Substitutions in a Minibinder Against a Plant Phosphotransfer Protein

Our target is a histidine-containing phosphotransfer protein from Maleae, the apple and pear tribe. The site we are looking at is mostly helical, with leucines, a tyrosine and several serines among charged residues of both signs.

Here is the target: MAEQQLKELISSLKDQGILDDYIDEVKSLQDENNPHLLKNLISPFFTRIEEIIAELTTNLSEADVNYSRVGHLCYRNKGSAASLGCARLANVAQELSDASAAQNKEECLMLLDNLKSEYYVVKPHLNRIAELERAIYENQQAGK

And here is the starting design, a 64-residue minibinder: SPFREAVEAVKVIKVLMEYRDDLTKEEIELLRMAYNRARALFDTLTPEQKAEAERLFKLAEGVI

Here is the predicted structure of the unmutated complex.
Amino acid sequence: MAEQQLKELISSLKDQGILDDYIDEVKSLQDENNPHLLKNLISPFFTRIEEIIAELTTNLSEADVNYSRVGHLCYRNKGSAASLGCARLANVAQELSDASAAQNKEECLMLLDNLKSEYYVVKPHLNRIAELERAIYENQQAGK
Amino acid sequence: SPFREAVEAVKVIKVLMEYRDDLTKEEIELLRMAYNRARALFDTLTPEQKAEAERLFKLAEGVI
């Protein structure tokens, strides 16, 4: 049940572009010695992305925007999202980076909204994935 | 298969090296795990894959 539910969830998220195939490559490193790898990556990811979004919000609310700092935060957001296969979130981070390089404040503000929206779309899905991974692990332990 | 595991581990290294300047502690741990697996299974790779893996190993060794 949990294994099939996880397969169907990931397949659906890939069909929507929310995740890409990289998530499977990360999952392939999970083993008996590291059974909670994906779960252990997810929590620090939430912390980092939410801190980045808060700092982006502060920077883009100022009359004199530090576009170099905005670009750096976007680079880090894109890297973190890509490292968990969050392809759609990573794409918006790249778009915001491009807008910051053009020093287009109005476009940056619109893309910050999109970035938040994409993050809060993927966050509950990553939590669900972690829950299903835990259920699969617990079922495997019960059969031992 | 060991070959598939090696290929997948190398792909993880490759993605992390694109953002190596700003990896989290957890991403560095992931990198270390992928590096160790790819190194342990290196002999299963084709000659072309070995060349790419060796390039990525040098980059990863500068981080881990």

Every structure is predicted, and every gain or loss in binding is a computer model's assessment of that structure, with nothing measured. Each mutant is compared with the parent, meaning the best design so far.

We begin in the binder's second helix with Met33Glu, which gives a large predicted loss. The methionine lies against target Asn34 and Leu37, while the mutant cannot be placed reliably. A charged carboxylate is probably a poor neighbour for that leucine.

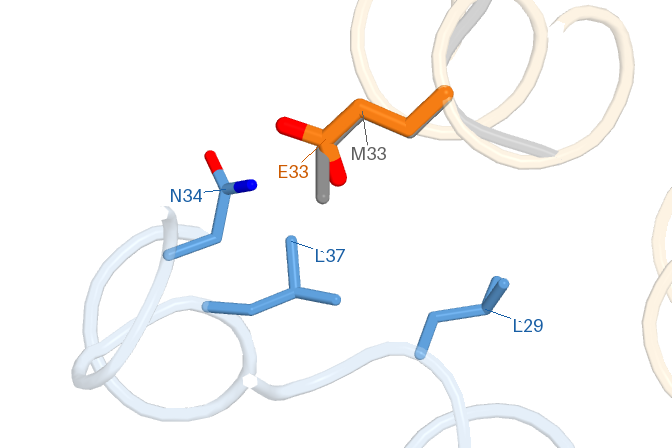
Met33Glu laid onto the parent's pose, with the old side chain gray, the new one orange, and target Leu29, Asn34 and Leu37 blue. Each close-up shows one of several predicted models, with close polar atoms joined by dashes; some don't hold up in repeat predictions, and the text doesn't count them.

One turn along, Arg37Glu brings a predicted loss. The arginine rests on target Leu29, hydrogen bonds to the backbone of Ser28 and Leu29, and forms a salt bridge with Asp31. The mutant's position is uncertain, but glutamate cannot donate those hydrogen bonds and would likely repel the aspartate.

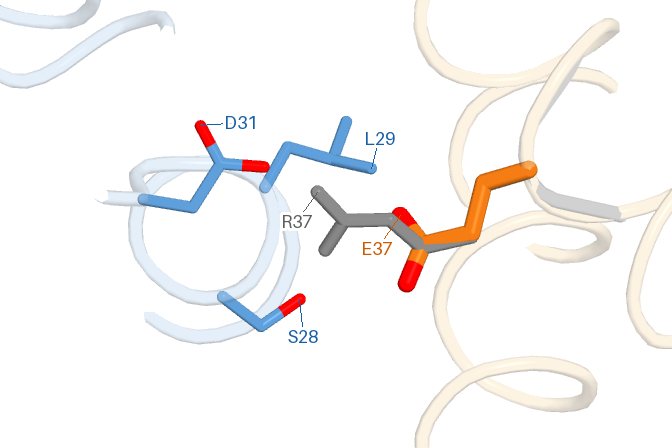
Arg37Glu laid onto the parent's pose, with target Ser28, Leu29 and Asp31.

In the loop between the binder's first two helices, Asp22Pro causes a large predicted loss. The aspartate pairs with target Arg76, and its backbone hydrogen bonds to target Arg48. No dependable arrangement emerges with proline, which removes the charge and may also distort the loop.

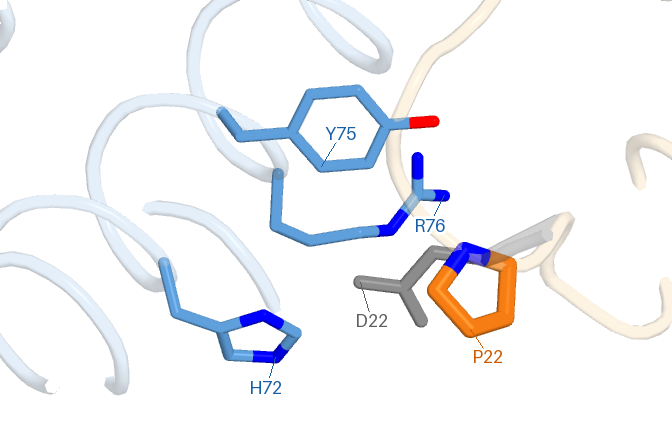
Asp22Pro laid onto the parent's pose, with target His72, Tyr75 and Arg76.

With Arg37Asp, the predicted loss is large. Again we have no trustworthy contacts for the mutant. Like glutamate, aspartate would face target Asp31 with the same charge, and its shorter chain may cover even less of target Leu29.

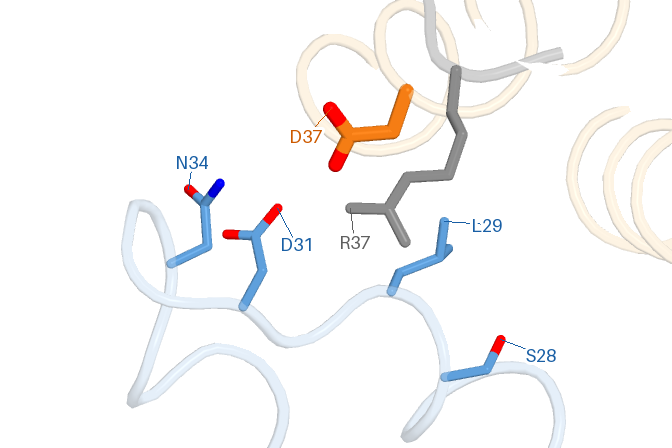
Arg37Asp laid onto the parent's pose, with target Ser28, Leu29, Asp31 and Asn34.

Arg37Phe comes out as a predicted loss, with the binder's placement unresolved. A ring could in principle cover target Leu29, but it cannot supply arginine's polar bonds. Since a neutral replacement suffers too, repulsion is probably only part of the story here.

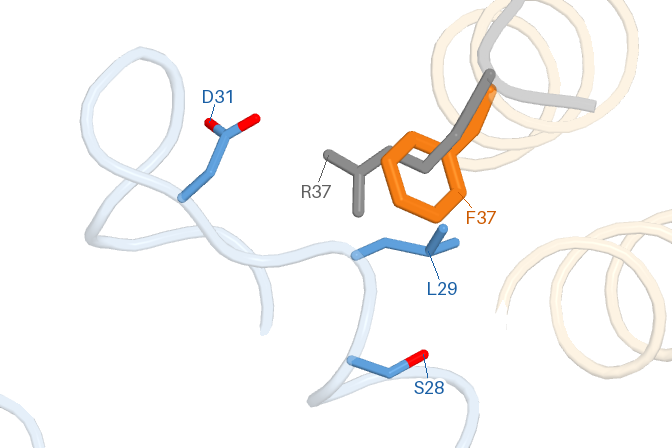
Arg37Phe beside target Ser28, Leu29 and Asp31.

Over in the first helix, Glu8Gly gives a large predicted gain. The glutamate hydrogen bonds to target Ser28, whereas glycine only grazes target Glu25, so the contacts alone do not explain it. Perhaps a sizeable side chain crowds this spot, and an acidic one also repels Glu25. This mutant becomes the parent, and Gly8 is carried forward.

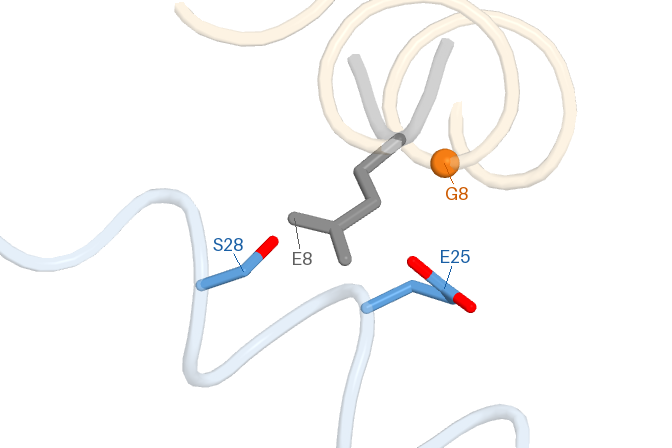
Glu8Gly beside target Glu25 and Ser28.

Val12Ile leaves predicted binding about level. The valine sits among target Tyr22, Glu25 and Leu29. Isoleucine keeps these and reaches Val26, while binder Val15 meets target Ser83. The extra carbon seems to fit without adding much, so valine stays.

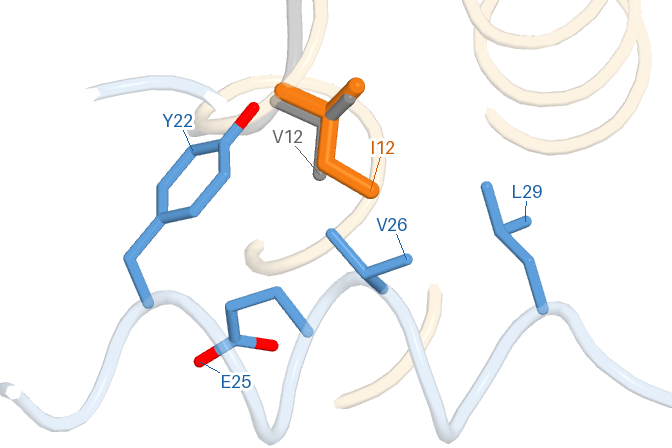
Val12Ile among target Tyr22, Glu25, Val26 and Leu29.

For Leu16Ile, a turn further on, the prediction hardly moves. Leucine just brushes target Ser83, and isoleucine brushes both Ser83 and Tyr22. Elsewhere, binder Lys11 loses its salt bridge to target Glu25, while binder Asp22 gains one to target Arg48 and binder Glu26 meets target Leu41. These shifts may cancel, and we keep the parent.

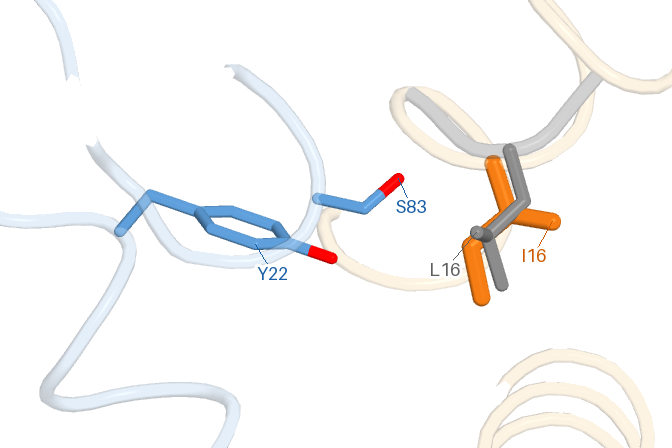
Leu16Ile near target Tyr22 and Ser83.

Val12Tyr produces a large predicted loss. Tyrosine retains valine's partners, adds target Val26 and Ser83, and hydrogen bonds to the Ser83 backbone. Notice that more contact need not mean a better fit: the ring and its hydroxyl may be too bulky or too polar for a space that accepts isoleucine.

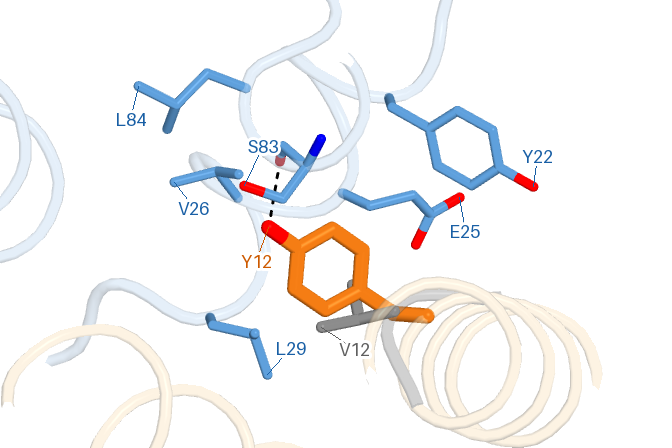
Val12Tyr among target Tyr22, Glu25, Val26, Leu29 and Ser83.

Met33Tyr is predicted to be roughly neutral. In the current parent, methionine touches target Leu29, Asn34 and Leu37, and tyrosine keeps only Asn34. Binder Arg37, however, regains its bonds to the target's Leu29 backbone and Asp31, which this parent lacks. That may compensate, but the substitution is not kept.

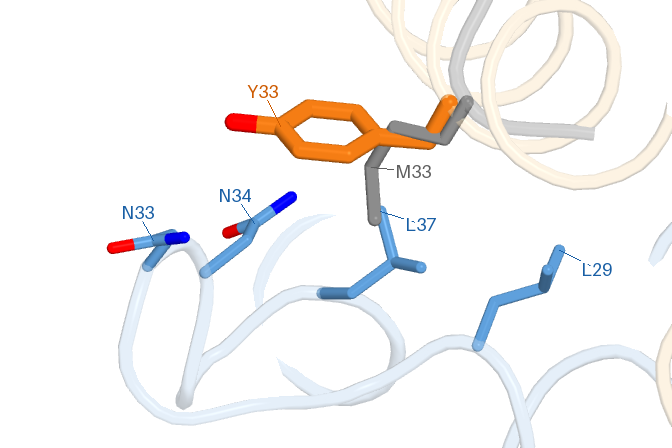
Met33Tyr beside target Leu29, Asn33, Asn34 and Leu37.

Back in the first helix, Lys11Asn yields neither a predicted gain nor a loss. Both side chains lie against target Glu25, with asparagine exchanging the salt bridge for a hydrogen bond. A neutral polar partner appears sufficient, though the parent retains lysine.

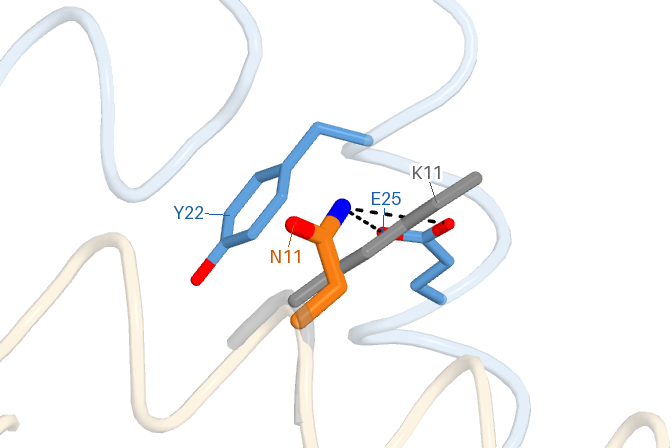
Lys11Asn beside target Tyr22 and Glu25.

A large predicted loss follows from Val12Lys. Lysine still touches target Glu25 and Leu29 and hydrogen bonds to the Ser83 backbone, but gives up Tyr22. As with tyrosine, the likely cost is fitting a longer, more polar side chain into a snug, largely nonpolar space.

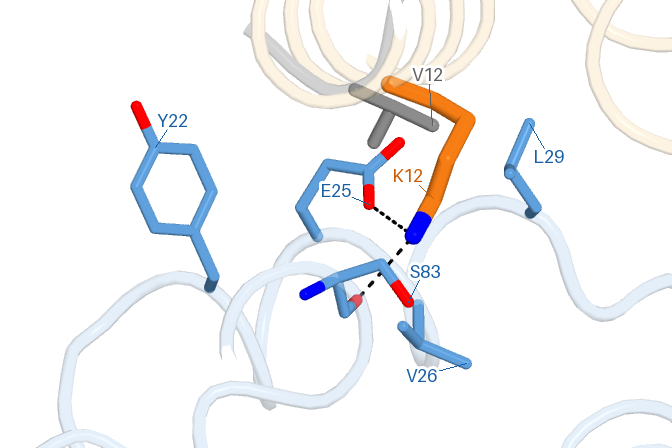
Val12Lys among target Tyr22, Glu25, Val26, Leu29 and Ser83.

Gly8Leu results in a large predicted loss. Leucine presses against target Glu25, which glycine scarcely reaches, and the loss comes even though binder Arg37 recovers its bonds to target Leu29 and Asp31. Glutamate and leucine both trail glycine, which points toward bulk as their shared problem.

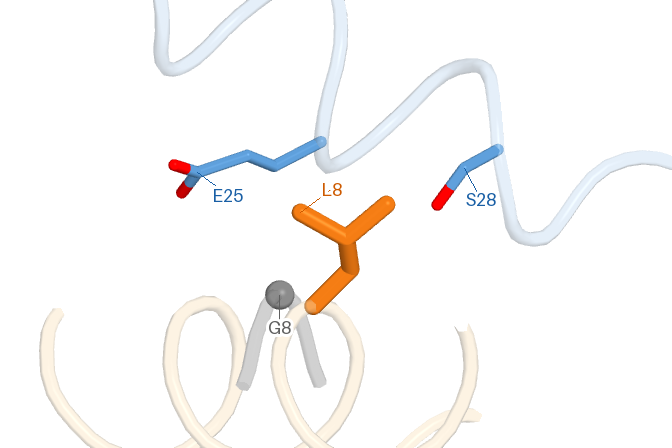
Gly8Leu beside target Glu25 and Ser28.

At the end of the first helix, Glu18Leu makes no appreciable predicted difference. Either residue hydrogen bonds to target Tyr75 through its own backbone, which is presumably why the side chain matters little. Binder Lys11 loses its packing against target Glu25, and the parent stands.

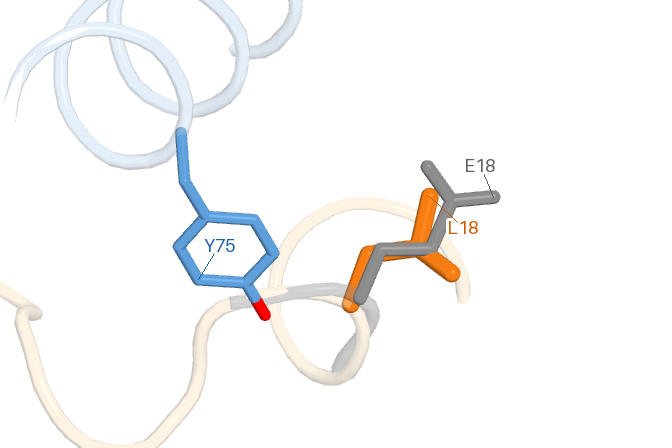
Glu18Leu beside target Tyr75.

Met33Ile delivers a predicted gain. Isoleucine holds on to target Asn34 and Leu37 and lets go of Leu29. Binder Val15 picks up target Ser83, and binder Arg37 regains its bonds to target Leu29 and Asp31. Those neighbouring changes also occur in mutants that do not improve, so they cannot be the whole explanation. A compact, branched hydrophobe may simply sit better against Leu37. Ile33 joins Gly8 in the parent.

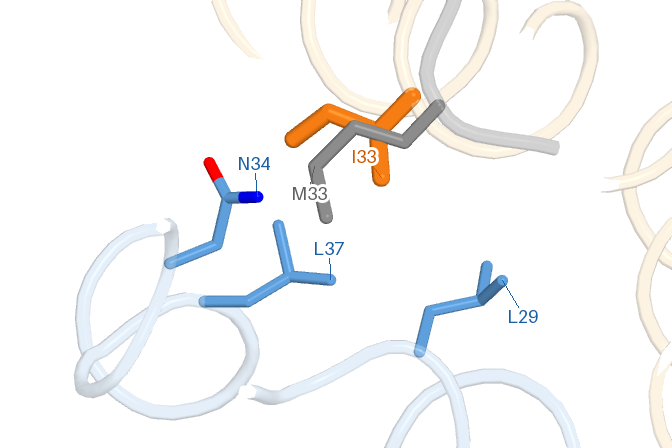
Met33Ile beside target Leu29, Asn34 and Leu37.

Further along the second helix, Leu41Tyr leaves the prediction essentially unchanged. Neither side chain makes lasting contact with the target, so there is probably little to gain or lose, and leucine remains.

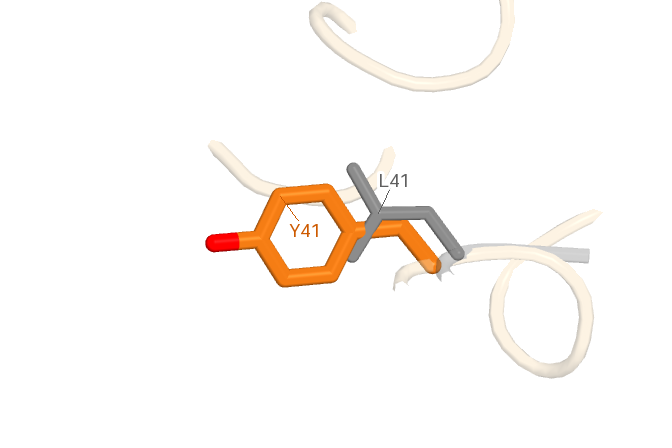
Leu41Tyr on the binder, with no target residue near enough to draw.

Near the start of that helix, Glu27Asp is a predicted tie with the parent. Glutamate hydrogen bonds to target Ser80 and Ser83, while the shorter aspartate forms a salt bridge with target Arg48, as binder Asp22 now does too. Among other shifts, binder Tyr19 loses its hydrogen bond to the target's Gly79 backbone. One polar network seems to replace another of similar worth, and glutamate stays.

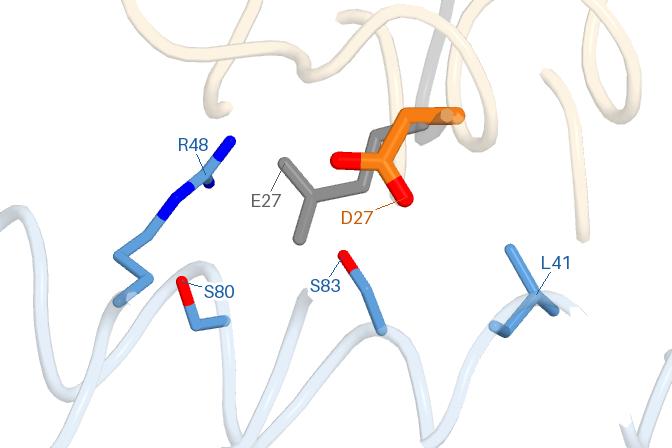
Glu27Asp among target Leu41, Arg48, Ser80 and Ser83.

The best design overall therefore carries Glu8Gly and Met33Ile, with a confidently modelled interface and a large predicted gain over the start.

Its sequence is: SPFREAVGAVKVIKVLMEYRDDLTKEEIELLRIAYNRARALFDTLTPEQKAEAERLFKLAEGVI

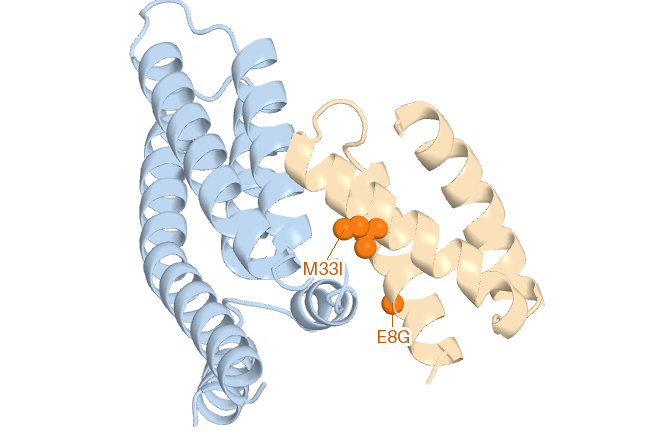
The final complex, with the target pale blue, the binder pale orange, and the Glu8Gly and Met33Ile changes as orange spheres.

So what does this target want from a binder? The predictions favor compact hydrophobic side chains on its nonpolar surface: valine or isoleucine at binder position 12 against target Tyr22, Val26 and Leu29, and isoleucine at 33 against target Asn34 and Leu37. Binder Val15 and Leu30 extend that packing, and binder Tyr19 lies over target Gly79, Ser80 and Ser83, although none of these three is varied here.

Around that core, the predictions favor matched polar partners: arginine at binder position 37 for target Asp31 and the nearby backbone, aspartate at 22 near target Arg48 and Arg76, either acid at 27, and lysine or asparagine at 11 for target Glu25. At position 8, glycine does best of those tried, while 16, 18 and 41 tolerate the substitutions made. What the predictions tell us to avoid is bulk at 8, large or charged residues at 12, proline at 22, an acid at 33, and an acid or phenylalanine in place of the arginine at 37.